# Nanobody variants against a tail assembly chaperone

The target is a tail assembly chaperone, or possibly one domain of it: MVRTITVDGKEVTFRASAAIPRMYRMKFRRDIMQDMREIDQATRGRSIPPRLLEAFENMAFLMAKHADPKGVPDTVEAWLDGFETFSIYEIFPIIAELWAVNMETVADSKKKFAAANGK

The starting nanobody, numbered sequentially rather than by an antibody scheme: QVQLVESGGGLVQAGGSLRLSCAASGSTYNIFGMGWYRQAPGKQREVVATSIFTFVTKYADSVKGRFTISRDNDKNTVDLQMNNLKPEDTADYYCRAVRLSDDFNPESYWGQGTQVTVSS

The predicted pose of the binder on its target:
């Protein structure tokens, strides 16, 4: 599942697939679910710790690299250097929704098993 | 393994209000999505409202402005406040939770449903 948005007047394409959670663990040695939960909690407050800004940037990079492996640089730092602004408040809801909708689609094939077993 | 228990359904006159509640129990740590779906007799199940953690909420066009989803991640509950109810809102309402397992498989869980009947 892909989505293109405009960042700094440039089009950026993000891709989510079932591989994203594993790729995130392998590349960053972190849990995407824990990081998303912490970012969700932090964005309801007034400040976002630098560690969680880094987690957001890593998620965005991974999904952009997944969409365009040849066009997106090999490191997060090289990719972010191409932007003057990169807003967590604008971008995170979009990439989190893209990821979550993709995961819900994958899970839909299993919904009948849960209903049959519970009923 | 996640169990969902719904409550709050019933019979109400058109223009009235109901609040549905859903509580998740079991392996709830990795739940990222919760929402409400409905199925009227003879129709396909449709989305009513969904919440991705707390930062993304979406509504069916037919309920925007009348229904409000709210979620408490600490209690693993999702509620649906239904105002200005119409006969067209009559359906079985189902809670859904979506989690990511430890082996990165997304899993969907459904409640048993709660009936909402709106009389004219």

Every structure and binding outcome here comes from prediction, and none has been measured.

## G33I

What happens when the binder's Gly33, in CDR1, becomes isoleucine?

Computed binding goes up. Glycine has no steady contact, whereas Ile33 rests against the target's Ala100 and Glu104, probably filling unused space. Elsewhere, the binder's Phe53 reaches target Trp99, and target Glu104 gains a salt bridge to binder Arg96 while losing binder Val98. This variant becomes the parent, the best design so far and the base for further mutations.

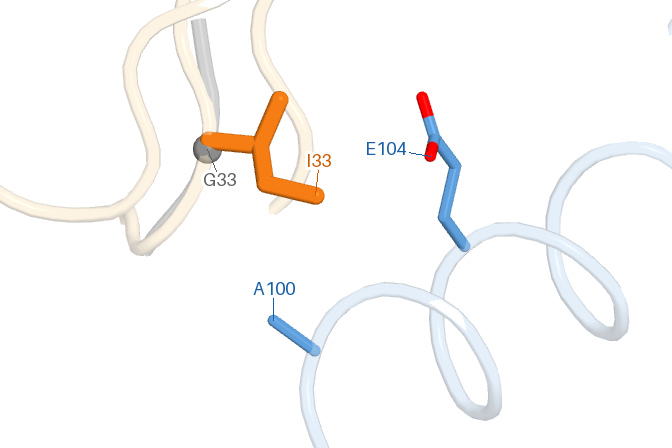
G33I beside target Ala100 and Glu104, with the old side chain in gray, the new one in orange and target residues in blue. Dashes in these pictures mark polar contacts in a single prediction; the discussion ignores those that don't recur across predictions.

## F53P

How does proline fare in place of the binder's Phe53, in CDR2?

It is predicted to be strongly deleterious, and the parent stays. Phe53 lies across the target's Met33, Met36, Arg37, Asp40 and Trp99, while the variant yields no reliable complex. Proline probably covers too little of this surface and may also distort the loop.

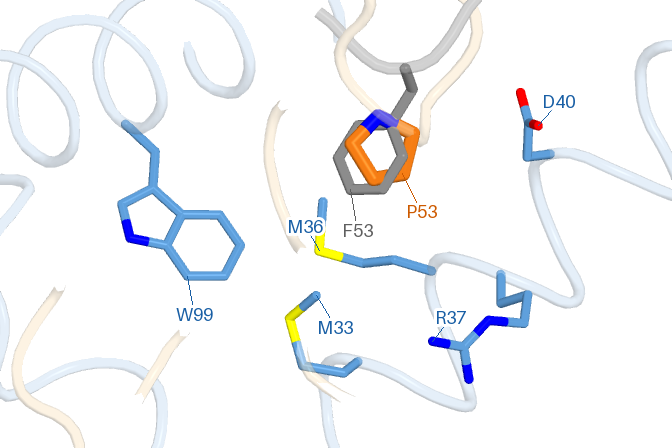
F53P with target Met33, Met36, Arg37, Asp40 and Trp99.

## T54I, F55S, R96W and F104L

What follows from combining T54I and F55S in CDR2 with R96W and F104L in CDR3?

Computed binding goes down sharply, so none is kept. The model cannot place this variant with confidence. In the parent, Thr54 hydrogen-bonds to target Asp40 and Arg44, Phe55 covers target Phe92, Pro93 and Ala96, and Arg96 pairs with target Glu104 and Asp108. Phe104 meets target Pro21, Arg22 and Arg25. A hydroxyl, a charge and aromatic rings vanish together, so no single mutation can be blamed.

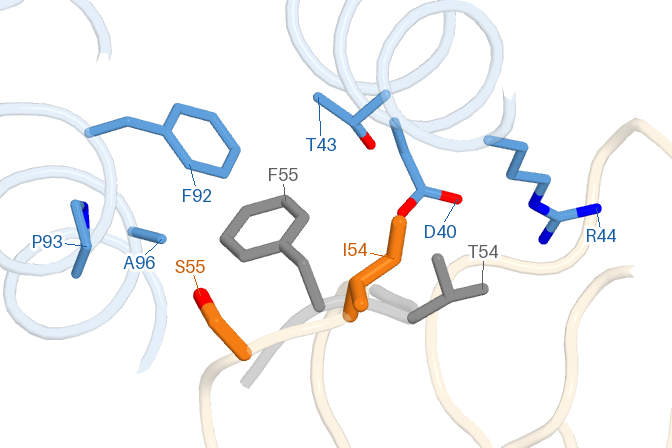
T54I and F55S near target Asp40, Arg44, Phe92, Pro93 and Ala96.

## L100M

Does exchanging the binder's Leu100, in CDR3, for methionine matter?

The exchange is predicted to be neutral, and the parent is retained. Both side chains touch target Met33 and Trp99, but methionine trades target Pro21 for Met103. The binder's Phe104 also loses target Arg22. The gains and losses may simply cancel.

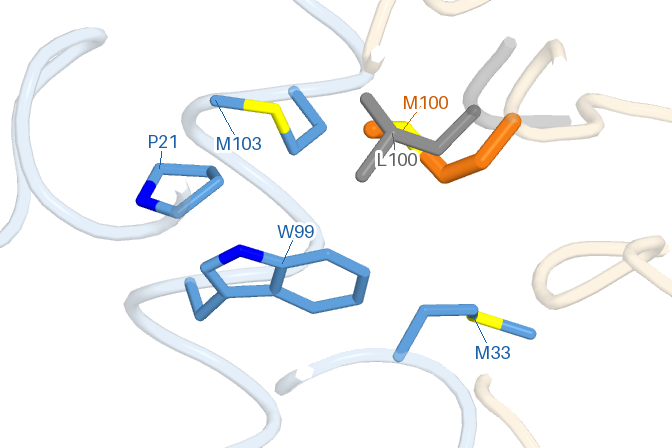
L100M among target Pro21, Met33, Trp99 and Met103.

## Y29F, F32L, F53I and E107R

How does the binder respond to Y29F and F32L in CDR1, F53I in CDR2 and E107R in CDR3?

It is far less likely to bind, by the model, and the set is dropped. Phe29 loses tyrosine's hydrogen bonds to target Gln34 and Arg37. Ile53 keeps only target Asp40 from phenylalanine's broad footprint. Leu32 retains the old contacts, and position 107 only grazes target Ala107 either way. Thinner coverage at 53 is a plausible cause, though this variant does not isolate it.

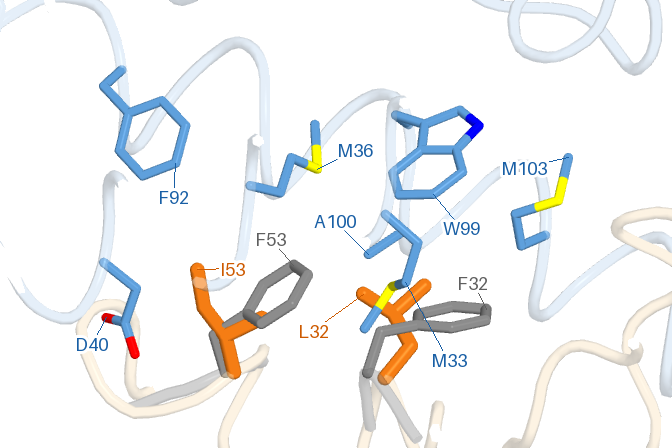
F32L and F53I with target Met33, Met36, Asp40, Trp99, Ala100 and Met103.

## Y29V

What does valine do in place of the binder's Tyr29, in CDR1?

Computed binding is about unchanged, so the parent stands. The contact and hydrogen bond with target Gln34 disappear, but the backbone hydrogen bond to target Arg37 survives. The binder's framework Arg45 also comes near the like-charged target Lys111. The tyrosine side chain appears to contribute little.

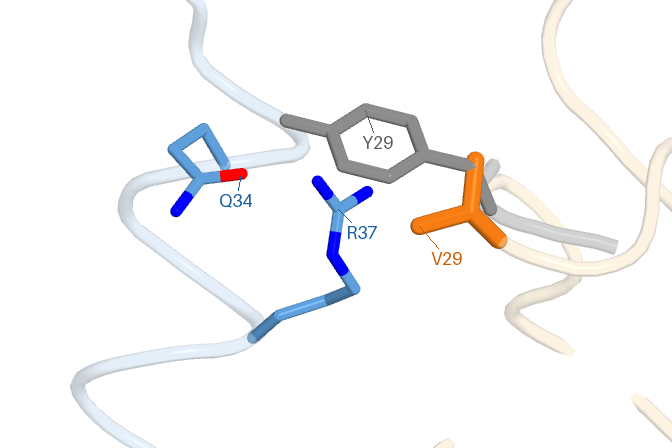
Y29V beside target Gln34 and Arg37.

## F53I

What is the effect of isoleucine alone at the binder's position 53, in CDR2?

It is expected to reduce affinity and is not adopted. Ile53 touches target Met36 and Asp40 but lets go of Met33, Arg37 and Trp99. The binder's neighboring Ile52 and Thr54 also lose some packing. Hydrophobicity alone seems insufficient here, since a short, branched side chain lacks the ring's reach.

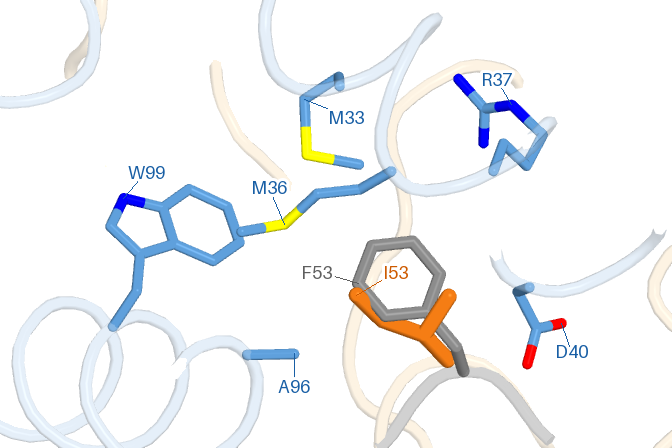
F53I with target Met33, Met36, Arg37, Asp40 and Trp99.

## Y29W, I52V, V56R and L100Y

What comes of Y29W in CDR1, I52V and V56R in CDR2, and L100Y in CDR3?

The variant badly underperforms in silico and is discarded. No dependable binding mode emerges. In the parent, Tyr29 meets target Gln34 and Arg37, Ile52 meets Glu97 and Ala100, Val56 meets Pro93 and Glu97, and Leu100 sits among Pro21, Met33 and Trp99. The bulkier replacements may crowd the interface, but their effects cannot be separated.

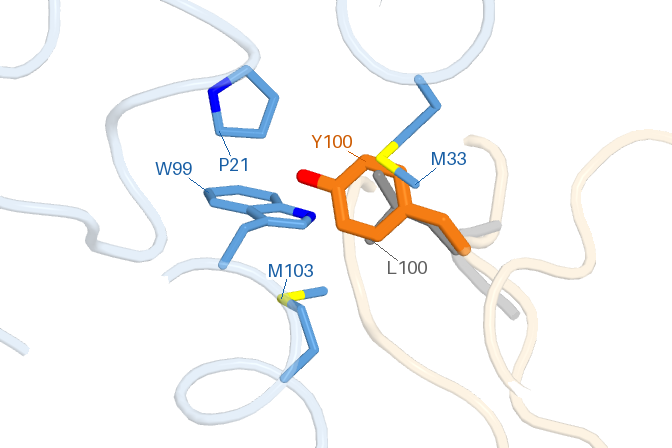
L100Y among target Pro21, Met33, Trp99 and Met103.

## N30L

How does leucine compare with the binder's Asn30, in CDR1?

Computed binding drops steeply, leaving the parent in place. Asn30 leans on target Met33, and with leucine the model finds no convincing complex. Leucine should suit a methionine neighbor, so that contact does not explain the result. Asparagine may help shape the loop.

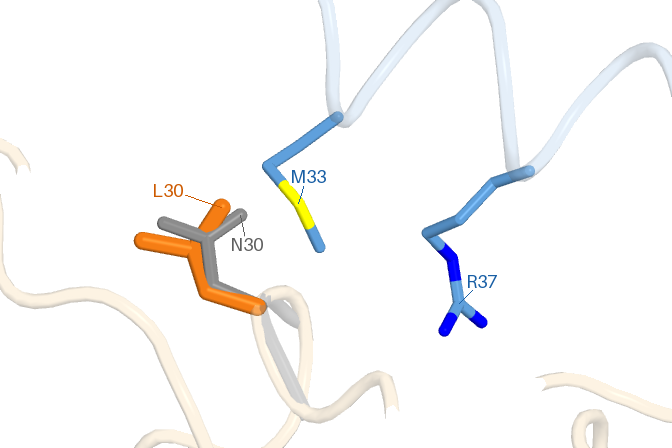
N30L near target Met33 and Arg37.

## R96S

What happens if the binder's Arg96, in CDR3, becomes serine?

The variant is less likely to bind, by the model, and arginine stays. Arg96 forms salt bridges with target Glu104 and Asp108, whereas the short, uncharged serine has no lasting contact. The binder's Phe53 also loses target Trp99. This acidic patch appears to favor a long, positive side chain.

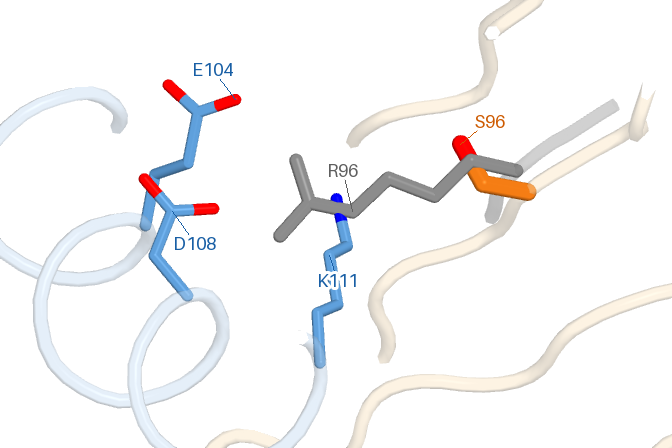
R96S with target Glu104, Asp108 and Lys111.

## T54S, V56S, F104D and N105D

What follows from T54S and V56S in CDR2 together with F104D and N105D in CDR3?

The combination is expected to enhance affinity and becomes the parent. Ser54 preserves threonine's hydrogen bonds to target Asp40 and Arg44. Ser56 replaces valine's packing against target Pro93 and Glu97 with a hydrogen bond to Glu97.

Asp104 keeps target Pro21, gives up Arg22 and forms a salt bridge with Arg25, although it lies near the like-charged target Asp31. Position 105, previously without a steady partner, now pairs with target Lys110. The binder's Ile52 loses target Ala100. Better charge matching is a reasonable explanation, but the credit belongs to the whole set.

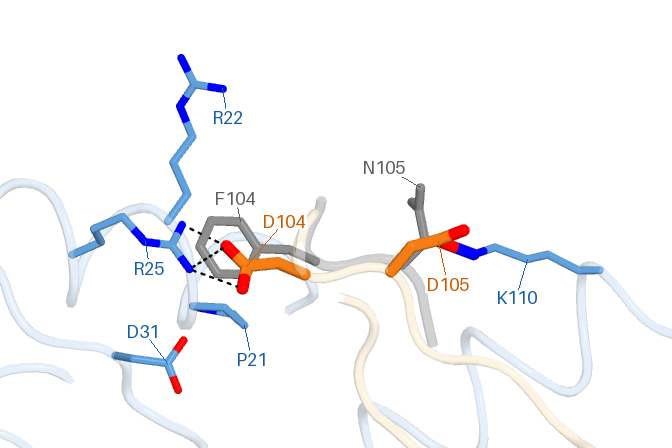
F104D and N105D with target Pro21, Arg22, Arg25, Asp31 and Lys110.

## T28L, I52L, R96N and P106Q

How does the binder fare with T28L in CDR1, I52L in CDR2, and R96N and P106Q in CDR3?

The set is predicted to be highly deleterious and is rejected. Its placement on the target is uncertain. In the parent, Thr28 has no stable contact, Ile52 touches target Glu97, and Pro106 lies against target Met103, Val106 and Ala107, with a backbone hydrogen bond to Lys110. Losing Arg96's salt bridges probably hurts, as with serine, but the other mutations may contribute.

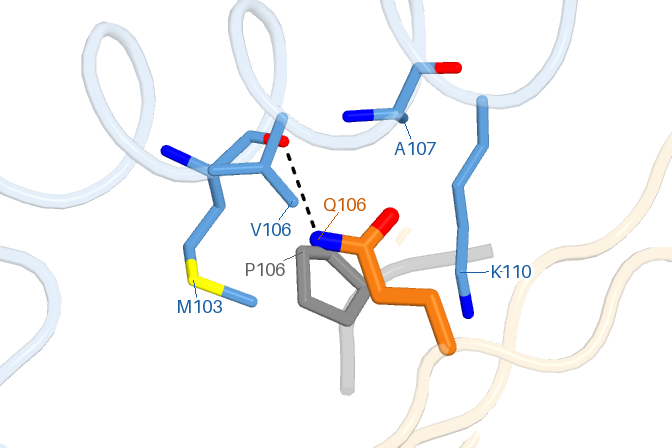
P106Q beside target Met103, Val106, Ala107 and Lys110.

## F32D

What does aspartate do in place of the binder's Phe32, in CDR1?

It is expected to reduce affinity greatly, and the parent is kept. Phe32 nestles among target Met33, Trp99, Ala100 and Met103, while the variant gives no trustworthy complex. Burying a charge among these nonpolar residues would be costly, on top of losing the ring.

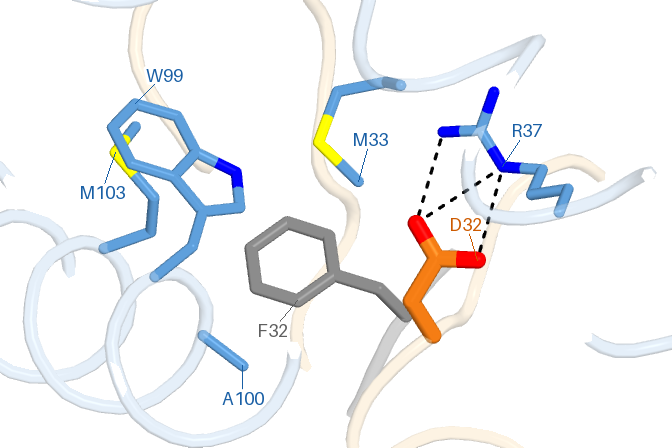
F32D with target Met33, Trp99, Ala100 and Met103.

## F32G

And what does glycine do at the same CDR1 position?

Computed binding falls a long way, so Phe32 remains. Gly32 only brushes target Met33. The binder's Phe53 loses target Trp99, and its Leu100 and Asp104 lose target Pro21. New contacts, including a salt bridge from binder Asp102 to target Arg25, do not compensate. Glycine adds no charge, which suggests that losing the ring is itself costly.

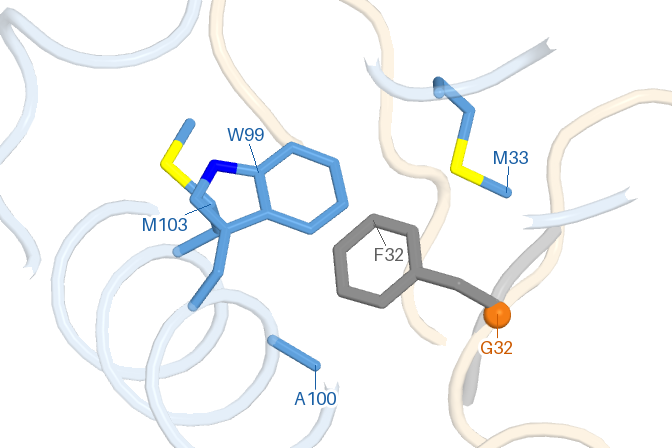
F32G with target Met33, Trp99, Ala100 and Met103.

## L100M

How does methionine at CDR3 position 100 fare in the current parent?

It outperforms leucine in silico and is carried forward. Met100 keeps target Pro21, Met33 and Trp99 and adds Met103, although binder Ser54 loses its hydrogen bond to target Arg44. In the earlier parent, this mutation gave up Pro21 and was predicted to be neutral. The intervening mutations may let the flexible side chain span the whole patch, so a mutation's value can depend on its background.

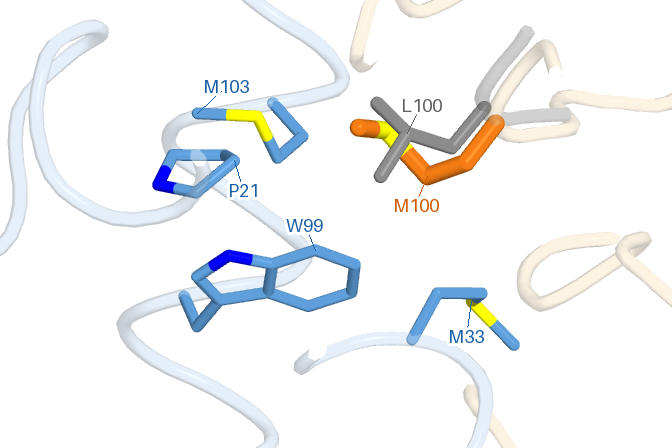
L100M among target Pro21, Met33, Trp99 and Met103.

## Y29W, N30T, R96P and V98I

What results from Y29W and N30T in CDR1 with R96P and V98I in CDR3?

The variant is much less likely to bind, by the model, and is set aside. The binder shifts on the target. Trp29, like tyrosine in this parent, is only marginally in contact. Thr30 loses asparagine's hydrogen bond to target Gln34 and only skims Met33. Pro96 forfeits the salt bridges to target Glu104 and Asp108, and Ile98 loses valine's contact with Glu104. The losses at 30 and 96 fit earlier results, but neither is isolated here.

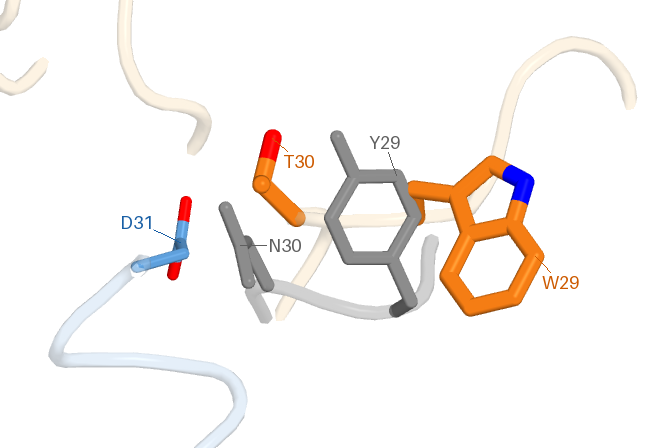
Y29W and N30T near target Asp31, with the old binder laid onto the new pose.

## F32L

How does leucine alone compare with the binder's Phe32, in CDR1?

It underperforms in silico and is not kept. Leu32 still touches target Met33, Trp99 and Ala100 but misses Met103. The predicted loss is milder than with aspartate or glycine in the previous parent, suggesting that nonpolar bulk helps and the ring fits best.

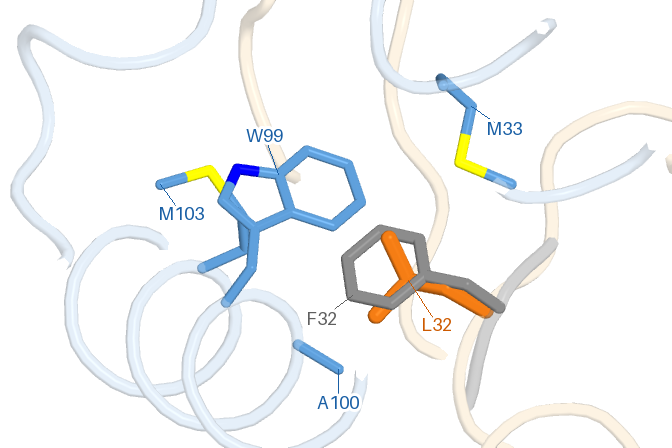
F32L with target Met33, Trp99, Ala100 and Met103.

## I52N

What happens when the binder's Ile52, in CDR2, becomes asparagine?

Computed binding goes down markedly, and isoleucine stays. Ile52 rests on target Glu97, whereas Asn52 touches target Ala100 and hydrogen-bonds to the backbone of target Ala96. Despite some gains elsewhere, binder Phe53 loses target Ala96 and Trp99, and binder Asn30 loses target Met33. Ile52 may matter mainly by positioning the neighboring ring.

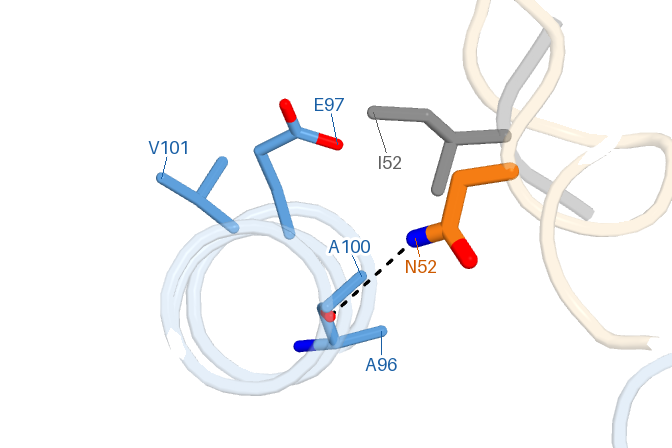
I52N near target Ala96, Glu97, Ala100 and Val101.

## N30P, S54K, K58R and D105E

What is the effect of N30P in CDR1, S54K and K58R in CDR2, and D105E in CDR3?

Together they are predicted to be severely deleterious, and the parent holds. Lys54 gives up serine's hydrogen bonds to target Asp40 and puts a positive charge beside target Arg44. Pro30 loses the hydrogen bond to target Gln34, Arg58 moves its salt bridge from target Glu97 to Glu104, and Glu105 still pairs with target Lys110. Binder Phe53 again loses target Ala96 and Trp99. Repulsion at 54 is one plausible cause among several.

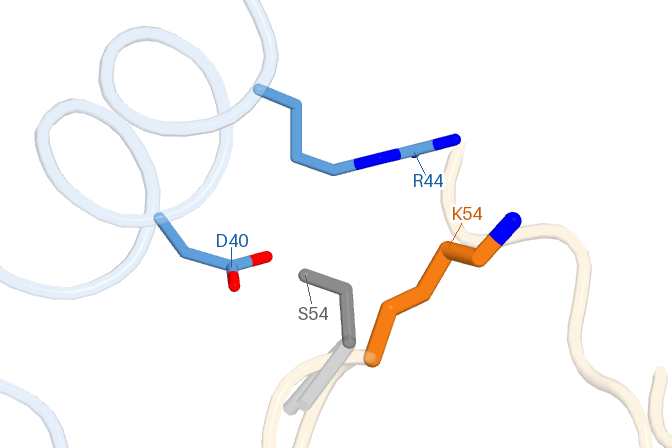
S54K beside target Asp40 and Arg44.

## What this target wants from a binder

The best design carries G33I, T54S, V56S, L100M, F104D and N105D. It has a confidently modelled interface and far outperforms the start in silico.

Its sequence is: QVQLVESGGGLVQAGGSLRLSCAASGSTYNIFIMGWYRQAPGKQREVVATSIFSFSTKYADSVKGRFTISRDNDKNTVDLQMNNLKPEDTADYYCRAVRMSDDDDPESYWGQGTQVTVSS

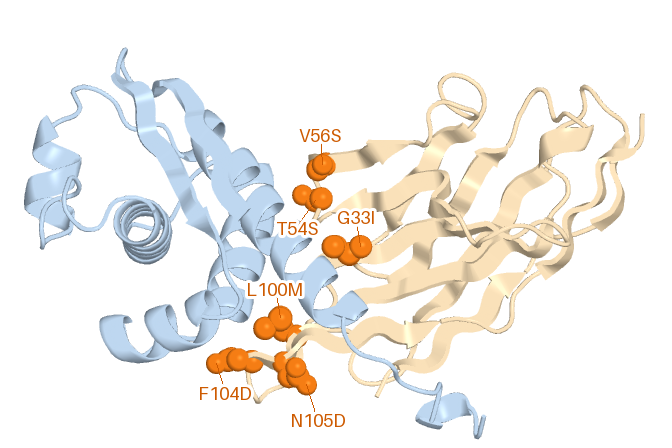
The final complex, with the target in pale blue, the binder in pale orange and side chains that differ from the start as orange spheres.

The predictions favor a well-filled nonpolar center on the target's helices, around Met33, Trp99, Ala100 and Met103. The binder covers it with phenylalanine at 32 and 53, isoleucine at 33 and, in the final background, methionine at 100. Ile52 seems to support this arrangement. Phe55 and Pro106 extend the nonpolar contact, though neither was changed alone.

Around that center, the predictions favor matched polar groups. Binder Arg96 faces target Glu104 and Asp108, binder Ser54 meets target Asp40, and binder Ser56 and Lys58 meet target Glu97. The binder's aspartates at 104 and 105 pair with target Arg25 and Lys110, though they and the serines were only assessed together. Asn30 is worth keeping, while position 29 tolerates valine.

The predictions argue against shrinking the rings at 32 or 53, putting a charge at 32, making 52 polar or removing the positive charge at 96. Less certainly, they also discourage a positive side chain beside the target's Arg44.